# Fitting an antibody to a TfoX N-terminal domain-containing protein

This site poses a problem of mixed chemistry. Positively charged arginines and lysines lie among oily phenylalanines and methionines, many of them on loops. A binder has to accommodate both kinds of side chain, and any charge it buries must give up contact with water.

The target is a TfoX N-terminal domain-containing protein from Planctomycetia: MAYDELLARRVRPFLAGYPGFSEKRMFGGIAYFLDGNWCIGIFKESMVVRVGLEDYEAALQEPHVTPFGSEGRTMRGWVMVDPLGLEDLPAVRAWVERGAAFVETLPPKE

The starting binder is an antibody Fv: VH: QVQLQESGPGLVKPSETLSLTCSISGVSVSSEEWSWIRQSPGKGLEWIGYINYEGSINYNPSLKSRLTISVDTSKNQFSLKITSVTAADTAVYYCASGDVDKDFALDYWGQGTPVTVSS VL: EIVLTQSPATLSVSPGGRASLSCRASQSVEDDLSWYQQKPGQAPRLVIYGASNRATDISPRFSGSRSGTDFNLTISRMQSGDFAVYFCQQAFGGLYTFGQGTKLEIK

Predicted complex (target, then binder):
Amino acid sequence: MAYDELLARRVRPFLAGYPGFSEKRMFGGIAYFLDGNWCIGIFKESMVVRVGLEDYEAALQEPHVTPFGSEGRTMRGWVMVDPLGLEDLPAVRAWVERGAAFVETLPPKE
Amino acid sequence: QVQLQESGPGLVKPSETLSLTCSISGVSVSSEEWSWIRQSPGKGLEWIGYINYEGSINYNPSLKSRLTISVDTSKNQFSLKITSVTAADTAVYYCASGDVDKDFALDYWGQGTPVTVSS
Amino acid sequence: EIVLTQSPATLSVSPGGRASLSCRASQSVEDDLSWYQQKPGQAPRLVIYGASNRATDISPRFSGSRSGTDFNLTISRMQSGDFAVYFCQQAFGGLYTFGQGTKLEIK
Repeated sequence: MAYDELLARRVRPFLAGYPGFSEKRMFGGIAYFLDGNWCIGIFKESMVVRVGLEDYEAALQEPHVTPFGSEGRTMRGWVMVDPLGLEDLPAVRAWVERGAAFVETLPPKE
Repeated sequence: QVQLQESGPGLVKPSETLSLTCSISGVSVSSEEWSWIRQSPGKGLEWIGYINYEGSINYNPSLKSRLTISVDTSKNQFSLKITSVTAADTAVYYCASGDVDKDFALDYWGQGTPVTVSS
Repeated sequence: EIVLTQSPATLSVSPGGRASLSCRASQSVEDDLSWYQQKPGQAPRLVIYGASNRATDISPRFSGSRSGTDFNLTISRMQSGDFAVYFCQQAFGGLYTFGQGTKLEIK
């Protein structure tokens, strides 16, 4: 299991109050869900954010952001924010809220 | 609720083309990753290929030269064609879906449709 | 190609007992392994995904675990509906392969 537990503890409070919050271990890290839709992931020292297709190109232009992919899959609409983009709580909060804003537009899943 | 149903001929002659369609209800064909899987006594469960929400297709390399997977968004369906079939293609064919929310595990399956390749 | 080897081929367990099924990957697949239950005449049903997460409506009697390339499915307090064939499956790198199955039968 390879994710930064300190980062996870910093991120989780920003999501825990949202409707249908849940968490699961996935891809060797931890994933946070809103009504069954994956919103935020913590993988090693980086944070994965689901921004959606409309915001994807803009999010990729932010500093310290790269495309996210899972073992040979590039997943458009998902970005990885490296540790330098997560140095303070306001930066972490901003990314979490950006992901939550998108995911709240999605229909609930189980 | 999400439901998948396979349809197509149960009998196909050798060297001809096997064609199957998966009809989807309860969710859009454009929102998930859709796979074809087959099951036979000799090979067990074998993944054939998928088409994802972006329209990208990935085929089993051992079958790739004979496969076509396509989507019809107006009918909410996706399809499989296998050309130049032989007896080795005799199997029960399933369509199934998964997405990133469950690590791409296949959480919805059709009931399966048997296909026999025989003269 | 990643090969998944399941053992044993057949496992006999008394009702109320505990079953442990093994799946070994020929190379690392990280946690990208799932387990399916299949009863005669039915499609496979997802039981475990991501090595250890239970699928929707799956009893807590089912648990999955990983140690390196070795994966286990454990079923406690076996009930009549748990006797079936179980398959493991990996999707590492977007190419899916399945194990050959373990038949779990009543002792």

All structures and effects of sequence changes described here come from computational prediction, and none is measured. The prefixes H: and L: mark the heavy and light chains, each numbered sequentially, and target residues have no prefix. Each step is compared with the parent, the best design up to that point.

## 1. Position H:103

Problem: What does glycine in place of H:Asp103, in CDR-H3, do?

Solution: It is predicted to boost binding. The aspartate lay against Phe27, whereas glycine only grazes Met26 and Phe27, and L:Asp31 now meets the ring. Removing a charged side chain from this oily spot probably helps. The swap is carried forward.

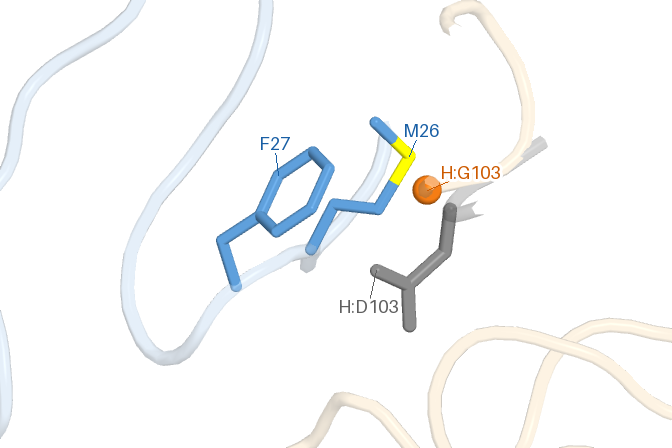
Glycine in place of H:Asp103 near Met26 and Phe27, with the old side chain gray, the new residue orange and the target's residues blue. Each close-up shows one of several predicted models, with close polar atoms joined by dashes; the discussion ignores those that don't recur across predictions.

## 2. Position H:50

Problem: How does asparagine in place of H:Tyr50, in CDR-H2, fare?

Solution: The swap is predicted to be harmless, though no improvement. Tyrosine rested against Arg73 and hydrogen-bonded to it, while asparagine finds no lasting partner. Other contacts shift, and gains at Thr74 and Met75 may offset the losses. The parent stays.

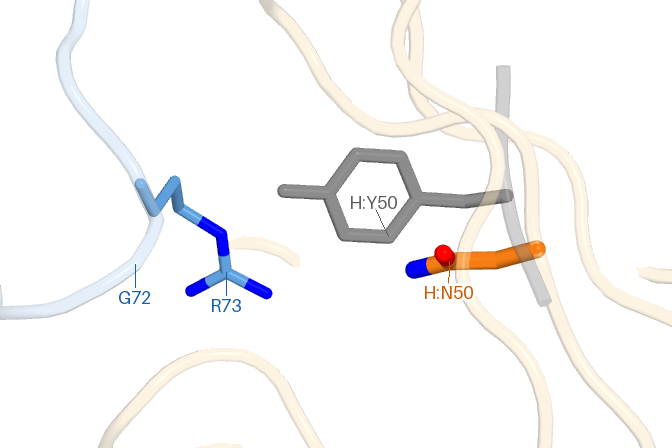
Asparagine in place of H:Tyr50, with Gly72 and Arg73.

## 3. Position H:99

Problem: What follows from glutamine in place of H:Asp99, in CDR-H3?

Solution: This variant is predicted to bind more weakly. Aspartate formed a salt bridge with Lys109, which the neutral glutamine hardly reaches. The charge pair seems to matter, and the aspartate stays.

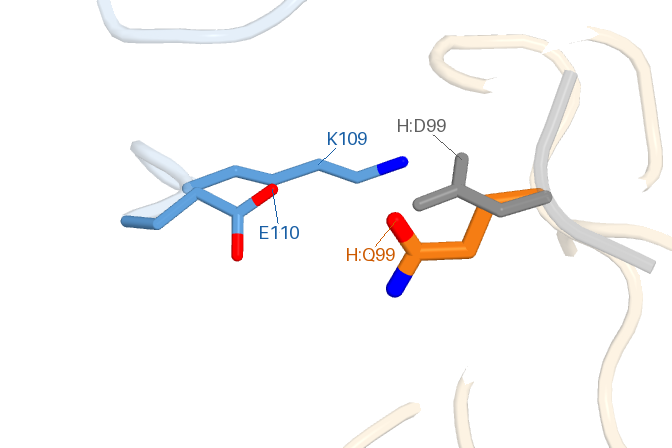
Glutamine in place of H:Asp99, with Lys109 and Glu110.

## 4. Position H:50

Problem: What about aspartate in place of H:Tyr50?

Solution: It is predicted to be harmful. Aspartate forms a salt bridge with Arg73, but three others disappear: H:Glu33 with Arg73, H:Glu32 with Lys109, and H:Glu54 with Arg76. Since neutral asparagine is tolerated, the likely trouble is the added charge, which may compete with H:Glu33. The swap is dropped.

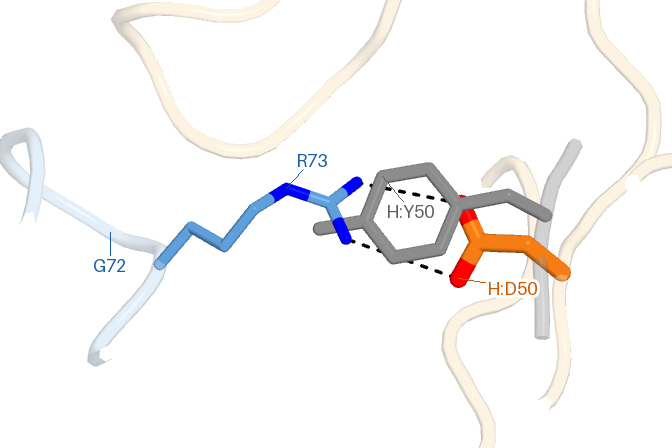
Aspartate in place of H:Tyr50, with Gly72 and Arg73.

## 5. Position L:32

Problem: How does tyrosine in place of L:Asp32, in CDR-L1, affect the design?

Solution: The change is predicted to be advantageous. Aspartate had no consistent contact, but tyrosine reaches Phe27 and Ser70, and L:Phe92 also settles against Ser70. An aromatic ring plausibly suits Phe27 and fills unused space. This design becomes the parent.

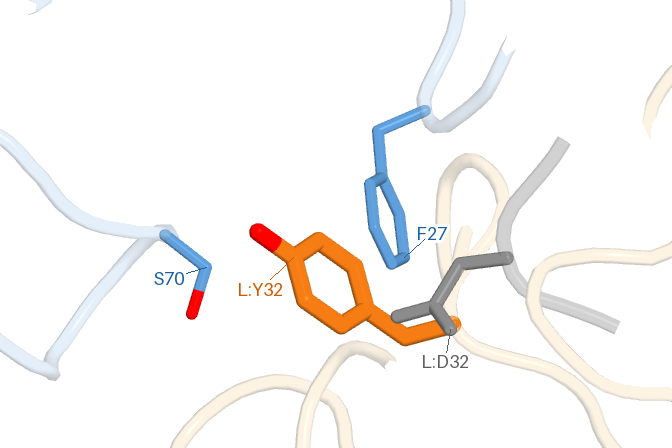
Tyrosine in place of L:Asp32, with Phe27 and Ser70.

## 6. Positions H:32 and H:50

Problem: What happens with phenylalanine in place of H:Glu32, in CDR-H1, and aspartate in place of H:Tyr50?

Solution: Together they are predicted to be very damaging. Phenylalanine cannot keep the glutamate's salt bridge to Lys109. Aspartate again pairs with Arg73, while H:Phe104 loses touch with that arginine and H:Tyr53 loses its hydrogen bond to the Arg76 backbone. Either swap could contribute, and neither is kept.

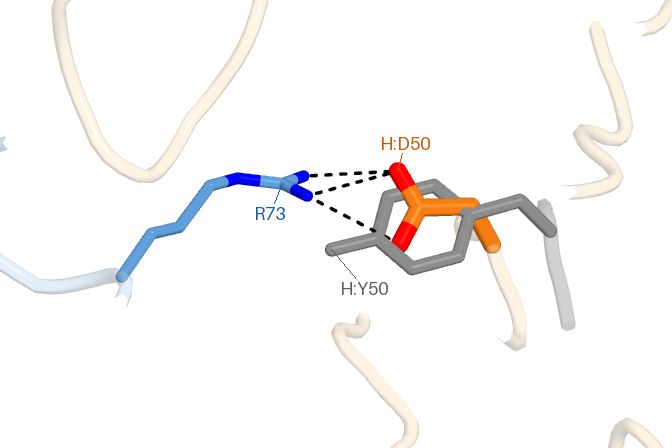
Aspartate in place of H:Tyr50, with Arg73.

## 7. Positions H:101 and L:92

Problem: What comes of valine in place of H:Asp101, in CDR-H3, and lysine in place of L:Phe92, in CDR-L3?

Solution: The pair is predicted to diminish binding sharply. In the parent, the aspartate forms salt bridges with Arg50 and Lys109, touches Asn37 and hydrogen-bonds to the Trp38 backbone, while the phenylalanine covers Ser70 and Glu71. Valine has no charge to offer, and lysine brings a positive one to an already basic site. The variant cannot be placed reliably on the target, so its contacts are unknown. Both swaps are discarded.

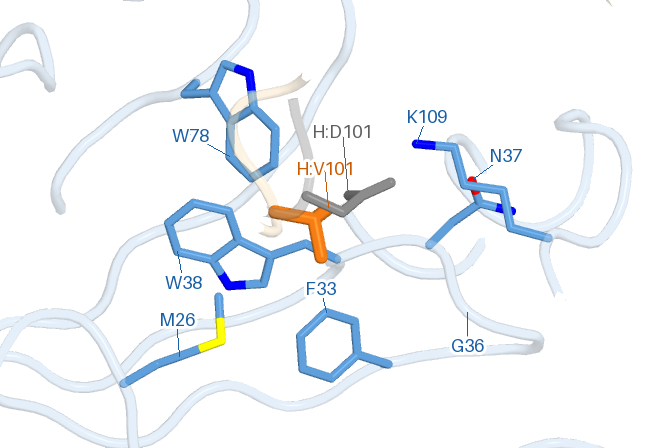
Valine in place of H:Asp101, laid onto the parent's pose, with target residues including Asn37, Trp38 and Lys109.

## 8. Positions H:54 and L:95

Problem: What is the effect of serine in place of H:Glu54, in CDR-H2, and threonine in place of L:Leu95, in CDR-L3?

Solution: This design is predicted to bind more tightly. Serine keeps the glutamate's contacts with Leu53 and Arg76 but gives up the salt bridge to Arg76. Neither residue at L:95 holds a stable contact with the target. The contacts do not explain the gain, and neither swap can be credited alone. Both enter the parent.

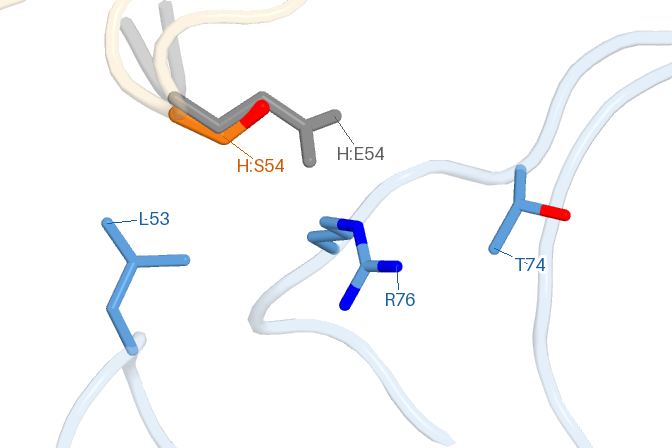
Serine in place of H:Glu54, with Leu53, Thr74 and Arg76.

## 9. Position H:50

Problem: How does aspartate in place of H:Tyr50 fare in this parent?

Solution: It is predicted to be strongly harmful. A salt bridge replaces the ring's contact with Arg73, and the light chain gains backbone hydrogen bonds to Ser70 and Arg73. However, H:Asp101 loses its Arg50 salt bridge and its close fit against Asn37 and Lys109. As in step 4, the new charge pair seems to unsettle others. Tyrosine stays.

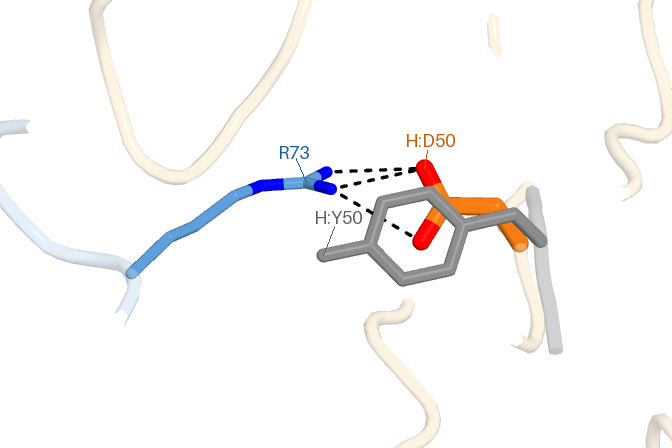
Aspartate in place of H:Tyr50, with Arg73.

## 10. Position L:53

Problem: What does arginine in place of L:Asn53, in CDR-L2, bring?

Solution: Weaker binding is predicted. Asparagine only brushed Lys24, Arg25 and Met26. Arginine lies along Lys24 and hydrogen-bonds to the Arg25 backbone, while L:Tyr32 loses Ser70. Repulsion from the two basic target residues may outweigh the added contact. The parent is unchanged.

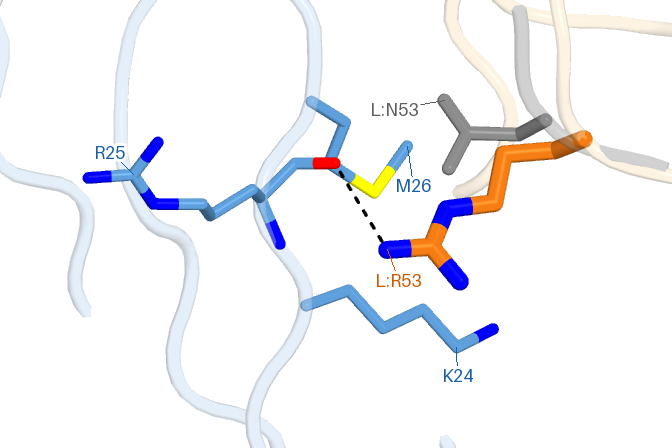
Arginine in place of L:Asn53, with Lys24, Arg25 and Met26.

## 11. Position H:103

Problem: What happens with glutamate in place of H:Gly103?

Solution: The swap is predicted to diminish binding. Where glycine only skimmed Phe27, glutamate presses against Met26 and Phe27 and hydrogen-bonds to the Phe27 backbone, but L:Asp31 loses the ring. This mirrors step 1 and suggests that an acidic side chain fits poorly here, through its charge or its bulk. Glycine remains.

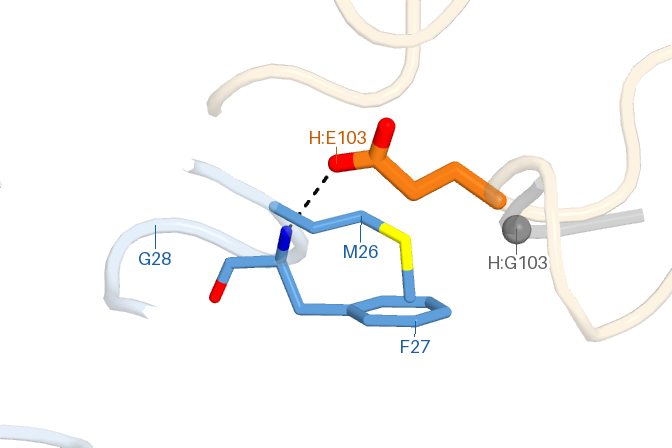
Glutamate in place of H:Gly103, with Met26, Phe27 and Gly28.

## 12. Positions H:32 and L:91

Problem: How do glutamine in place of H:Glu32 and leucine in place of L:Ala91, in CDR-L3, fare together?

Solution: They are predicted to be severely damaging. Glutamine removes a charge that paired with Lys109, and leucine adds bulk where alanine sat just within reach of Arg73. No trustworthy pose emerges, so these causes remain guesses and cannot be separated. Neither swap is kept.

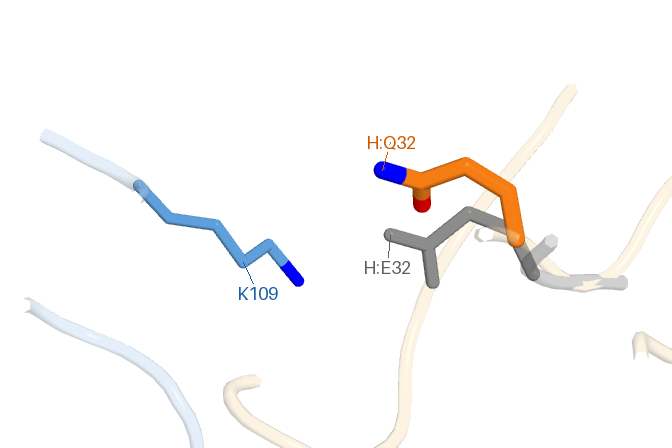
Glutamine in place of H:Glu32, with Lys109.

## 13. Position L:50

Problem: What does phenylalanine in place of L:Gly50, in CDR-L2, do?

Solution: This variant is predicted to bind much more weakly. Glycine made only glancing contact with Phe27, while the new ring lies against both Met26 and Phe27. That looks like a good chemical match, so the contacts leave the loss unexplained, though crowding or backbone strain is possible. The swap is dropped.

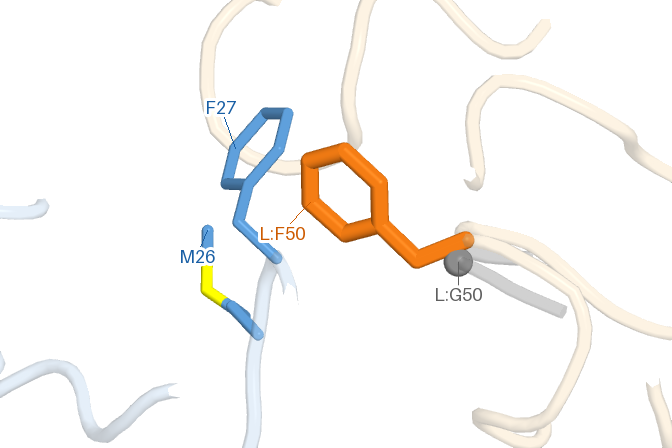
Phenylalanine in place of L:Gly50, with Met26 and Phe27.

## 14. Positions H:104 and L:96

Problem: What follows from isoleucine in place of H:Phe104, in CDR-H3, and phenylalanine in place of L:Tyr96, in CDR-L3?

Solution: The combination is predicted to be very harmful. Both new residues still touch Arg73, but isoleucine loses Met75, and phenylalanine lacks the hydroxyl for a hydrogen bond to the arginine. The backbone bond from L:Gly93 to Ser70 also goes. Either swap may loosen the hold on this loop, and the parent stays.

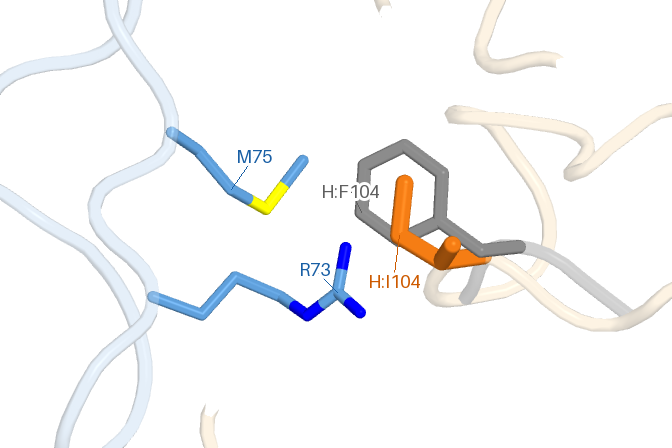
Isoleucine in place of H:Phe104, with Arg73 and Met75.

## 15. Position H:53

Problem: What is the effect of alanine in place of H:Tyr53, in CDR-H2?

Solution: It is predicted to diminish binding greatly. Tyrosine lay against Leu53 and Arg76 and hydrogen-bonded to the Arg76 backbone, whereas alanine scarcely reaches Leu53. Light-chain contacts with Phe27, Ser70 and Glu71 are also lost, suggesting that the ring steadies the whole pose. Tyrosine is retained.

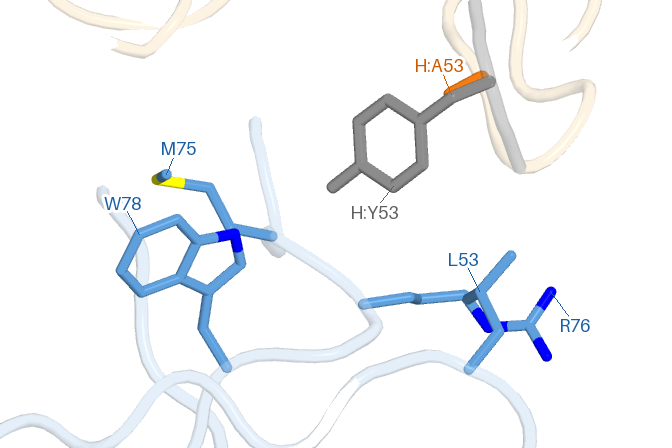
Alanine in place of H:Tyr53, with Leu53, Met75, Arg76 and Trp78.

## What the target wants

The best design comes from step 8 and carries H:Ser54, H:Gly103, L:Tyr32 and L:Thr95. It is predicted to bind much more tightly than the start, with a confidently modelled interface.

Its sequence is: VH: QVQLQESGPGLVKPSETLSLTCSISGVSVSSEEWSWIRQSPGKGLEWIGYINYSGSINYNPSLKSRLTISVDTSKNQFSLKITSVTAADTAVYYCASGDVDKGFALDYWGQGTPVTVSS VL: EIVLTQSPATLSVSPGGRASLSCRASQSVEDYLSWYQQKPGQAPRLVIYGASNRATDISPRFSGSRSGTDFNLTISRMQSGDFAVYFCQQAFGGTYTFGQGTKLEIK

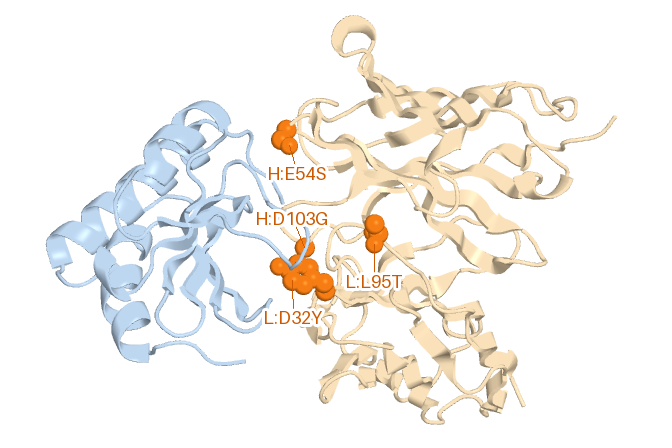
The final complex, with the target pale blue, the binder pale orange and side chains that differ from the start as orange spheres.

The predictions favor acidic side chains around Lys109. H:Asp99 has the clearest support, while H:Glu32 and H:Asp101, which also pairs with Arg50, are changed only alongside other swaps.

They also favor aromatic rings in particular places: tyrosine at H:53 for Leu53 and Arg76, and tyrosine at L:32 for Phe27 and Ser70. In the model, H:Phe104, L:Tyr96 and the acidic H:Glu33 hold Arg73, and L:Phe92 covers Ser70 and Glu71, though none is tested alone. H:50 accepts neutral tyrosine or asparagine, and glycine is preferred at H:103 and L:50, beside Phe27.

The swaps to avoid are aspartate at H:50, an acid at H:103, arginine at L:53 and phenylalanine at L:50. Each offers a contact of its own, yet each is predicted to weaken the interface as a whole.